The target is a carrier domain-containing protein from Myxococcales.

Target sequence: MAVTRESLLAFLSKRTRADLTKVDDTAALFSSGVVDSFELASLMVWLEKQTGARINPSDITVDNLDSIARILAYASSR

Starting minibinder: SDEEDEALEEFVRRVAKANEKRLAKLSPEERREAERRVAAQVERARASGFSERLLANPAFRFFLLLFDLLRNQ

Modelled complex:
């Protein structure tokens, strides 16, 4: 499936304990501890499958990935 | 599943390898503090049912250490 706000939220909600459907799209996810490192790694693998492109390790940064909005922007730039 | 674990392990190895030099720059104190946080994270993952094979992989521990540093910078 394509990477959309809906598919991203479904993925994250299945793998986290938090109800992310009520989280502001700009709220910090990884730096706040809402998403742990295991969940972030799983998200990255999922993004590779959805986009068909390998994620460059240098792109794995708070600037690119620490909110729903940042993740969506990153995925669309691929 | 075994396929998901393998994909995660492959990804983790690739990222950890690409960032080895960043991890080597840590002071002994910084490394010890990060490793304590990583150890706690591993125990939570074990309690949540992650496979022992994944948790025992040294590349996975390097990955967790890298991400812990990113979160604290």
């Amino acid at each position: 499936m394509a990477v959309t706000r809906e598919s991203l939220l479904a993925f994250l909600s299945k793998r986290t304990r938090a109800d992310l459907t009520k989280v502001d799209d700009t709220a910090a996810l990884f730096s706040s501890g809402v998403v742990d490192s295991f969940e972030l790694a799983s998200l990255m693998v999922w993004l590779e499958k959805q986009t068909g492109a390998r994620i460059n390790p240098s792109d794995i940064t708070v600037d690119n990935l620490d909110s729903i909005a940042r993740i969506l922007a990153y995925a669309s730039s691929r | 599943s075994d396929e998901e674990d393998e994909a995660l392990e492959e990804f983790v190895r690739r990222v950890a390898k690409a960032n080895e030099k960043r991890l080597a720059k840590l002071s002994p104190e910084e490394r010890r503090e990060a490793e304590r946080r990583v150890a706690a994270q591993v125990e939570r993952a074990r309690a949540s049912g992650f496979s022992e094979r994944l948790l025992a992989n040294p590349a996975f521990r390097f990955f967790l250490l890298l991400f812990d540093l990113l979160r604290n910078q």

Every structure and change in binding described here is a prediction rather than a measurement.

## Design 1: position 11

The mutation is phenylalanine 11 to tyrosine, in the binder's first helix, where the ring lies against target Met44, Val45, Glu48 and Ile60. The calculation strongly disfavors it relative to the starting design. No reliable bound arrangement emerges, so one can only infer that a hydroxyl is costly to bury in this mostly nonpolar patch.

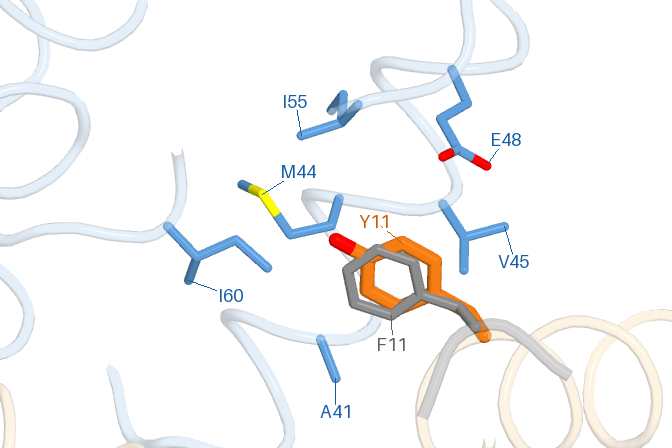
Phenylalanine 11 to tyrosine near target Met44, Val45, Glu48 and Ile60, with the old side chain gray, the new one orange and target residues blue. Only one of the repeated predictions is pictured each time, with dashes for its possible hydrogen bonds; the discussion ignores those that don't recur across predictions.

## Design 2: position 70

Leucine 70 to lysine changes a fourth-helix residue that only grazes target Ile60 and Val62. The score is essentially unchanged, and the starting design remains the running best. The lysine hydrogen-bonds to the backbone of target Ile60, but at the edge of an interface such a bond may merely replace one to water.

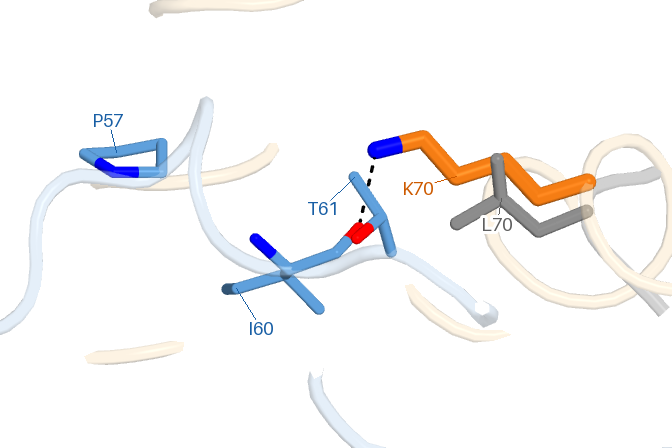
Leucine 70 to lysine, with target Pro57, Ile60 and Thr61.

## Design 3: position 8

In the first helix, leucine 8 to isoleucine reshapes a side chain that rests on target Ala41. This is expected to enhance affinity greatly, and the design becomes the running best.

Ile8 contacts target Ser42 and Val45 instead. Binder Phe50 gains target Glu39 and binder Phe63 gains target Leu40 and Ile60, though binder Gln41 and Arg71 give up some contact. Moving the branch nearer the backbone may let the whole binder settle more snugly.

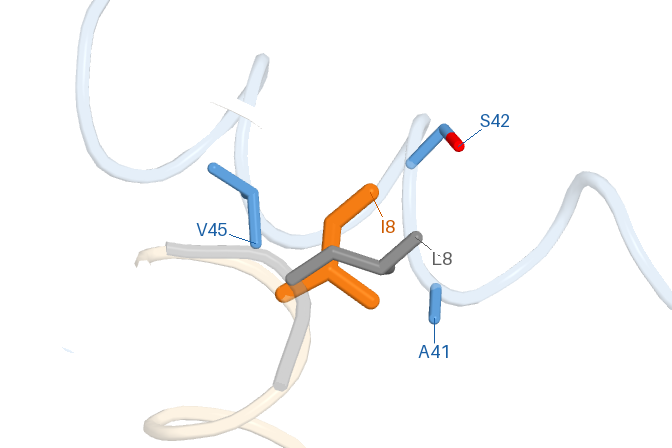
Leucine 8 to isoleucine, with target Ala41, Ser42 and Val45.

## Design 4: position 50

Phenylalanine 50 to tyrosine adds a hydroxyl to a binder loop residue touching target Phe38 and Glu39. By the score, the result is far inferior to the running best. The tyrosine keeps Phe38 but loses Glu39, and binder Phe11 and Phe63 lose target Glu48 and Ile60 respectively. Accommodating the hydroxyl may disturb packing well beyond the loop.

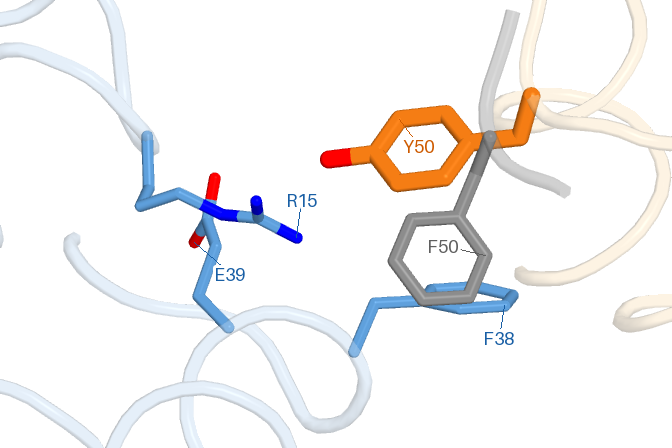
Phenylalanine 50 to tyrosine, with target Arg15, Phe38 and Glu39.

## Design 5: positions 45 and 63

Alanine 45 to glutamine, in the second helix, comes with phenylalanine 63 to methionine, in the fourth. The alanine sits against target Phe38, and the phenylalanine covers target Leu40, Ala41 and Ile60. The modelled interface deteriorates sharply.

Gln45 keeps its contact and adds a hydrogen bond to target Asp36, while Met63 retains only Ala41. Crowding at 45 or the missing ring at 63 could be responsible.

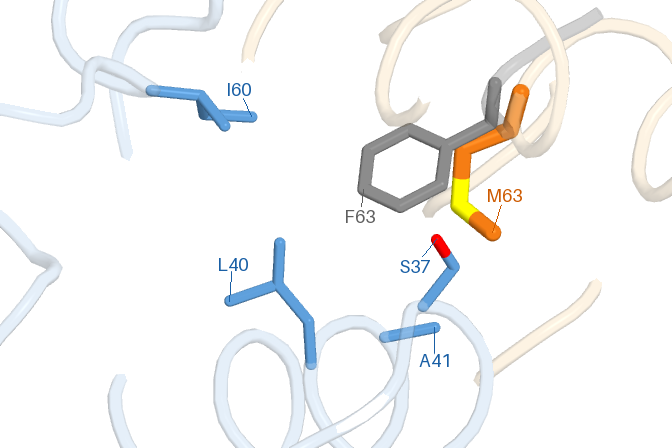
Phenylalanine 63 to methionine, with target Ser37, Leu40, Ala41 and Ile60.

## Design 6: positions 14, 64 and 70

This design combines arginine 14 to methionine, leucine 64 to serine and leucine 70 to isoleucine. In the first helix, Arg14 forms a salt bridge with target Glu48 while lying against the like-charged target Arg54. In the fourth, Leu64 contacts target Phe38 and Leu70 skims target Ile60. The combination is expected to reduce affinity greatly.

Met14 reaches target Pro57, Ile70 stays peripheral, and Ser64 trades the Phe38 contact for a hydrogen bond to target Ser37. Uncovering Phe38 is a plausible cause, though it is not isolated here.

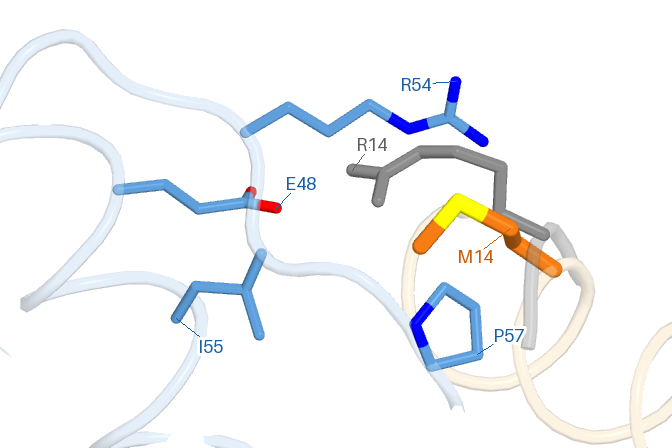
Arginine 14 to methionine, with target Glu48, Arg54, Ile55 and Pro57.

## Design 7: position 6

Glutamate 6 to aspartate shortens a first-helix side chain with no lasting contact to the target. The calculation is indifferent, and the mutation is not kept. The aspartate also stays clear of the target and has the same charge, which probably explains the tie.

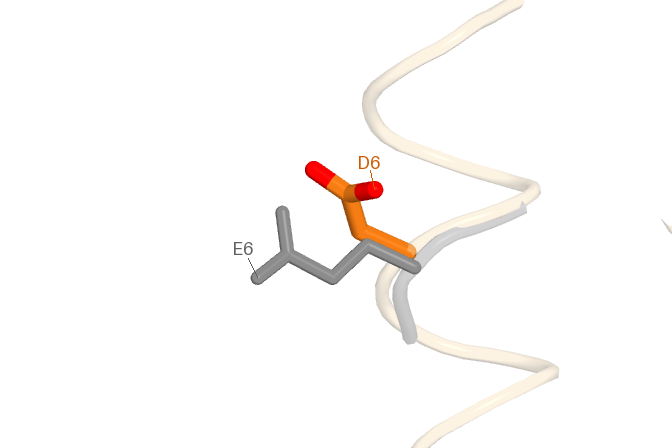
Glutamate 6 to aspartate, with no target residue near enough to draw.

## Design 8: position 11

Phenylalanine 11 to leucine replaces a ring that, in the running best, spans target Ala41, Met44, Val45, Glu48 and Ile60. The design is inferior by the score. Leucine reaches only Met44 and Val45, suggesting that this patch needs the breadth of a ring as well as a nonpolar surface.

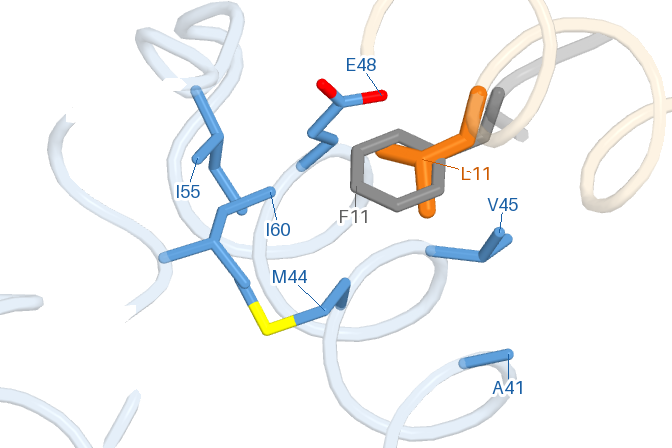
Phenylalanine 11 to leucine, with target Ala41, Met44, Val45, Glu48 and Ile60.

## Design 9: positions 50 and 60

Phenylalanine 50 to tyrosine is paired with phenylalanine 60 to glutamine, in the fourth helix. Both original rings touch target Phe38, and Phe50 also meets target Glu39. The pair is heavily disfavored by the calculation.

Tyr50 hydrogen-bonds to Glu39 and Gln60 to the Phe38 backbone, but binder Phe67 loses target Phe30 and Ser37, and binder Ile8 loses target Val45. The new bonds apparently fail to repay the cost of placing polar groups in a nonpolar cluster.

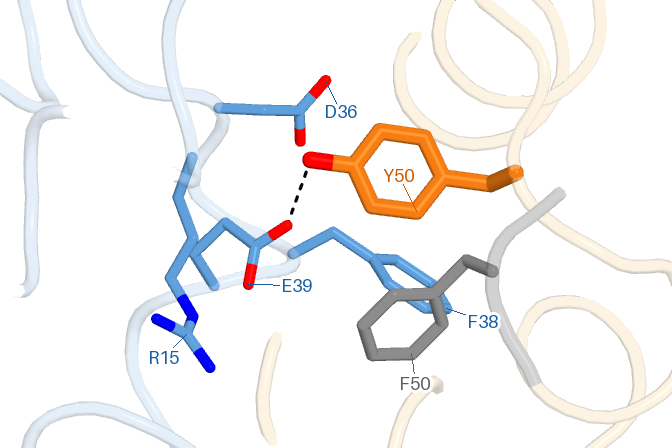
Phenylalanine 50 to tyrosine, with target Asp36, Phe38 and Glu39.

## Design 10: positions 14 and 19

Arginine 14 to tyrosine and asparagine 19 to leucine both lie in the first helix. The arginine pairs with target Glu48 beside target Arg54, and the asparagine just brushes target Pro57. The modelled interface improves, making this the running best.

Tyr14 lies against Arg54 and Pro57 and hydrogen-bonds to the backbone of target Ile55, while Leu19 also contacts Pro57. Better packing and relief of charge repulsion may outweigh the lost salt bridge, but neither mutation is tested alone.

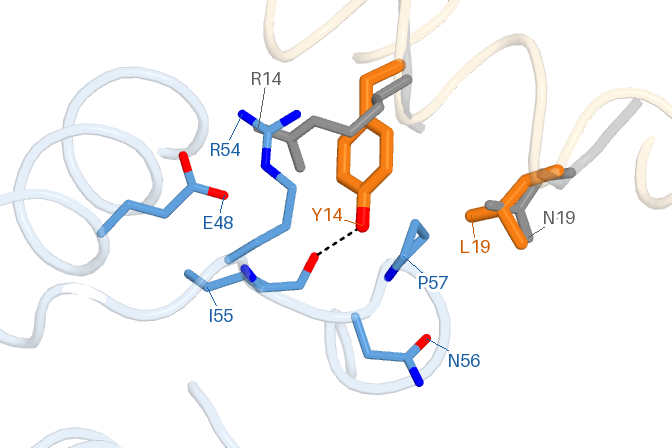
Arginine 14 to tyrosine and asparagine 19 to leucine, with target Glu48, Arg54, Ile55 and Pro57.

## Design 11: positions 8, 19 and 67

The mutations are isoleucine 8 to valine, leucine 19 to asparagine and, in the fourth helix, phenylalanine 67 to tryptophan. Beforehand, Ile8 touches target Ser42, Leu19 touches target Pro57, and Phe67 meets target Phe30, Ser37 and Leu40. The design is superior by the score, and all three are carried forward.

Trp67 spreads across target Phe30, Leu40, Ile60, Thr61 and Val62 and hydrogen-bonds to Ser37. Val8 and the restored Asn19 make only glancing contact. The larger ring, with its NH donor, is the likeliest source of the gain, although its share cannot be separated.

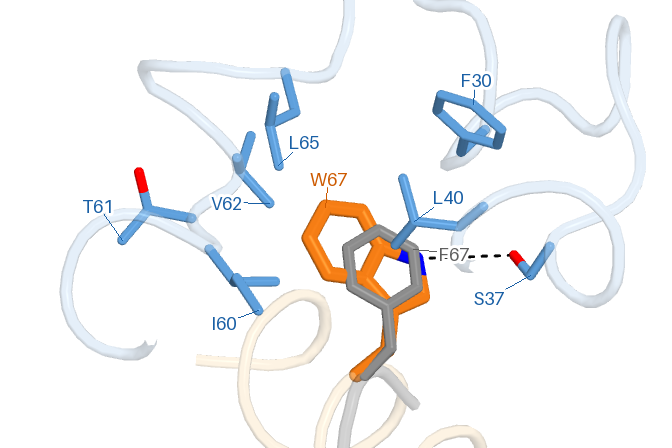
Phenylalanine 67 to tryptophan, with target Phe30, Ser37, Leu40, Ile60, Thr61 and Val62.

## Design 12: positions 11, 12 and 50

Here phenylalanine 11 to methionine joins valine 12 to phenylalanine and phenylalanine 50 to asparagine. Phe11 covers the patch around target Met44, its neighbor Val12 scarcely reaches target Ala41, and Phe50 rests on target Phe38 and Glu39. A large reduction in affinity is expected. The binder cannot be placed with confidence, so there are no contacts to interpret, but removing two interface rings is a reasonable suspect.

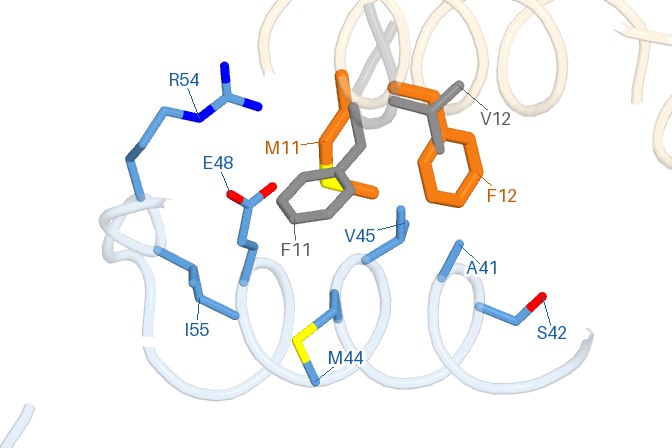
Phenylalanine 11 to methionine and valine 12 to phenylalanine, overlaid on the earlier pose near target Ala41, Met44 and Val45.

## Design 13: position 45

Alanine 45 to isoleucine enlarges a binder side chain facing target Phe38. The calculation strongly disfavors it. Ile45 still touches Phe38, but binder Phe50 loses target Glu39. Since isoleucine is also nonpolar, the likely problem is size: there may be room for little more than a methyl group.

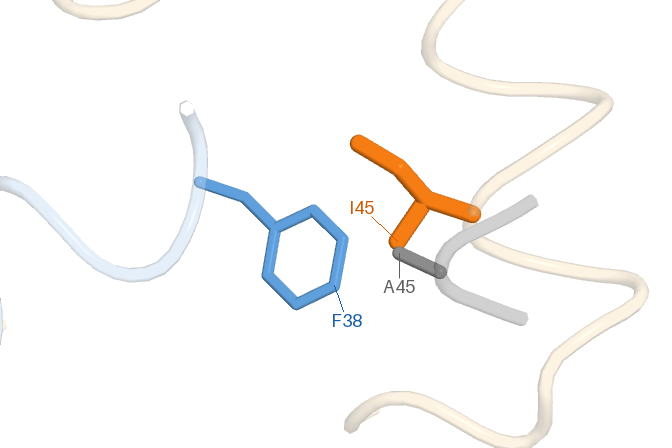
Alanine 45 to isoleucine, with target Phe38.

## Design 14: position 11

Phenylalanine 11 to leucine is now made in the binder carrying Val8, Tyr14 and Trp67, where the ring contacts target Met44, Val45, Glu48 and Ile60. This design is far inferior by the score and yields no dependable complex. The mutations kept since design 8 do not appear to make the ring dispensable.

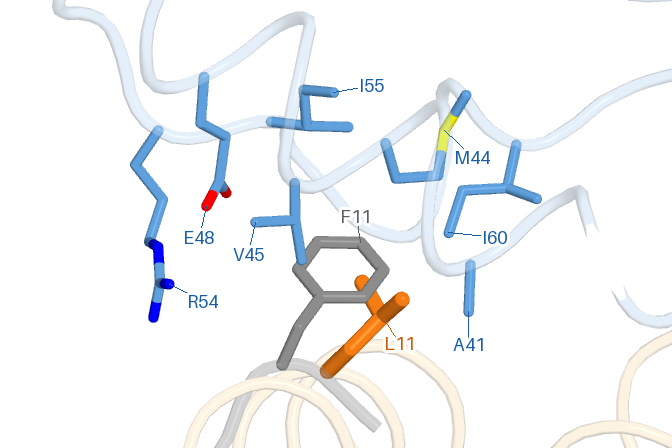
Phenylalanine 11 to leucine, overlaid on the earlier pose near target Met44, Val45, Glu48 and Ile60.

## Design 15: positions 7 and 41

Alanine 7 to serine, in the first helix, accompanies glutamine 41 to methionine, in the second. The alanine lightly touches target Val45, and the glutamine hydrogen-bonds to the backbone of target Phe38. Predicted affinity stays about level, so the running best stands.

Ser7 remains marginal, while Met41 lies against target Ser37 and Phe38. The new packing may roughly offset the lost hydrogen bond.

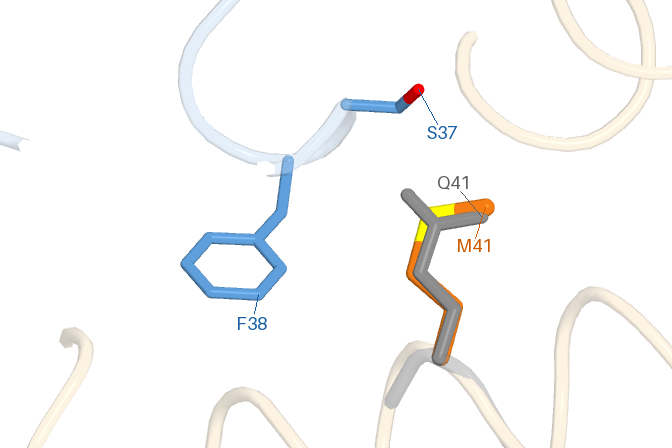
Glutamine 41 to methionine, with target Ser37 and Phe38.

## Design 16: positions 11 and 60

Phenylalanine 11 to leucine is combined with phenylalanine 60 to isoleucine. The first ring covers target Met44, Val45, Glu48 and Ile60, and the second meets target Phe38. The modelled interface deteriorates greatly.

The new isoleucine keeps its contact, but Leu11 loses target Glu48 and Ile60. Binder Glu10 also loses its salt bridge to target Arg54, and binder Tyr14 its bond to target Ile55. Judging from design 14, the leucine could suffice to explain this.

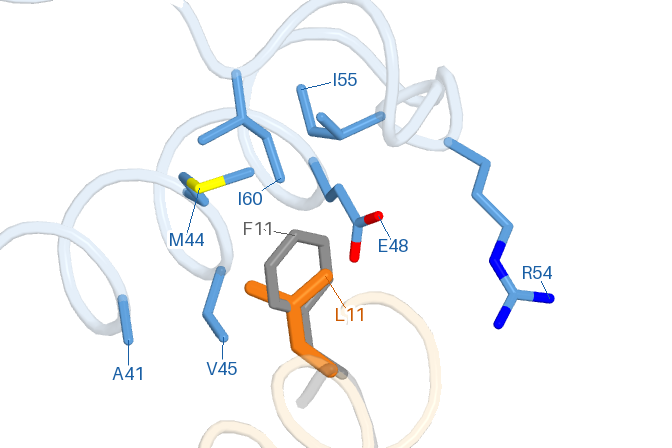
Phenylalanine 11 to leucine, with target Met44, Val45, Glu48, Arg54, Ile55 and Ile60.

## Design 17: positions 15, 44 and 45

The mutations, in the first two helices, are valine 15 to isoleucine, arginine 44 to phenylalanine and alanine 45 to valine. Val15 contacts target Ile60, Arg44 forms a salt bridge with target Asp36, and Ala45 abuts target Phe38. The set is expected to reduce affinity sharply, and no trustworthy binding mode is found. Crowding at 45 would fit design 13, though the other mutations may contribute.

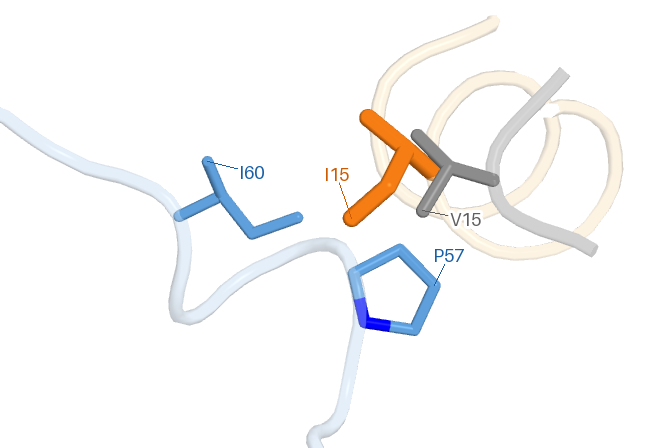
Valine 15 to isoleucine, overlaid on the earlier pose near target Pro57 and Ile60.

## Design 18: positions 10, 14 and 41

This design makes glutamate 10 to glutamine, tyrosine 14 to valine and glutamine 41 to methionine. Glu10 pairs with target Arg54, Tyr14 engages target Arg54, Ile55 and Pro57, and Gln41 bonds to the target Phe38 backbone. By the score, it is much inferior.

Gln10 has no stable partner and Val14 only grazes Pro57. Met41 packs as it does in the neutral design 15, so losing the hold around Arg54 is the more probable cause.

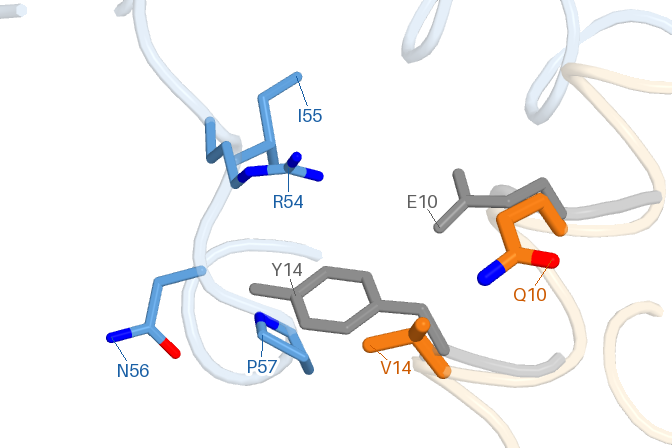
Tyrosine 14 to valine and glutamate 10 to glutamine, with target Arg54, Ile55 and Pro57.

## Design 19: positions 14, 41 and 50

Tyrosine 14 to arginine comes with glutamine 41 to histidine and phenylalanine 50 to tyrosine. The old residues contact, respectively, target Arg54, Ile55 and Pro57; the target Phe38 backbone; and target Phe38 and Glu39. The calculation disfavors the design by a wide margin.

Arg14 regains the salt bridge to target Glu48 but again sits by Arg54, His41 hydrogen-bonds to target Asp36, and Tyr50 loses Glu39. Design 4 suggests that Tyr50 alone could account for the result, perhaps compounded by charge repulsion at 14.

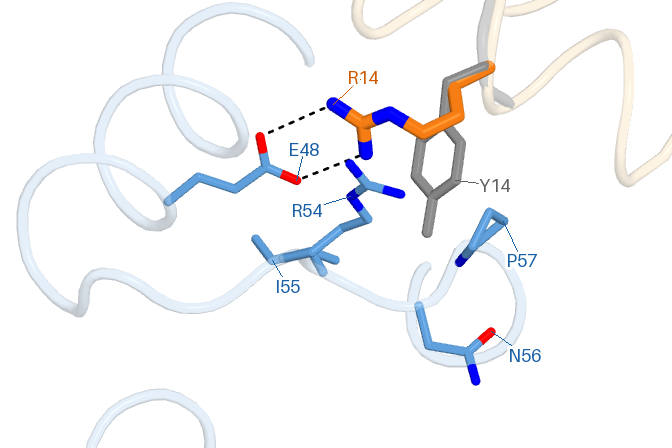
Tyrosine 14 to arginine, with target Glu48, Arg54, Ile55 and Pro57.

## What the predictions favor

The overall best is design 11, which carries leucine 8 to valine, arginine 14 to tyrosine and phenylalanine 67 to tryptophan. It is far superior to the start by the score, and its interface is predicted with confidence.

Final sequence: SDEEDEAVEEFVRYVAKANEKRLAKLSPEERREAERRVAAQVERARASGFSERLLANPAFRFFLLLWDLLRNQ

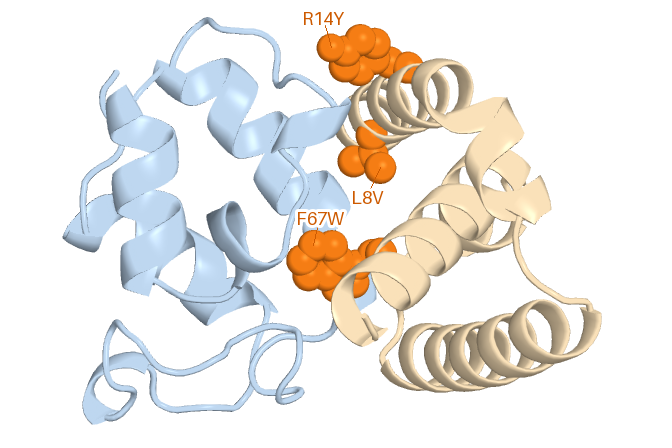
The final complex, with the target pale blue, the binder pale orange and side chains that differ from the start as orange spheres.

The predictions favor a largely aromatic binding face. Phenylalanine at binder position 11 suits the patch around target Met44, Val45 and Ile60 better than tyrosine or leucine. Target Phe38 is best enclosed by binder Phe50, Phe60 and Leu64, with a small alanine at 45. Binder Phe63 and Trp67 cover the surface around target Leu40 and Ile60. The evidence for binder positions 60, 63, 64 and 67 comes only from combined mutations.

At binder position 8, isoleucine is strongly favored over leucine, and the similarly branched valine appears in the best design. Near target Arg54, combined mutations point to an acidic Glu10 and a neutral, aromatic Tyr14 on the binder. Binder positions 6, 7, 41 and 70 tolerate some change without predicted gain.

The calculations argue against a hydroxyl on binder ring 11 or 50, extra bulk at 45, and trading nonpolar side chains around target Phe38 for polar ones at 50, 60 or 64, even when those form new hydrogen bonds.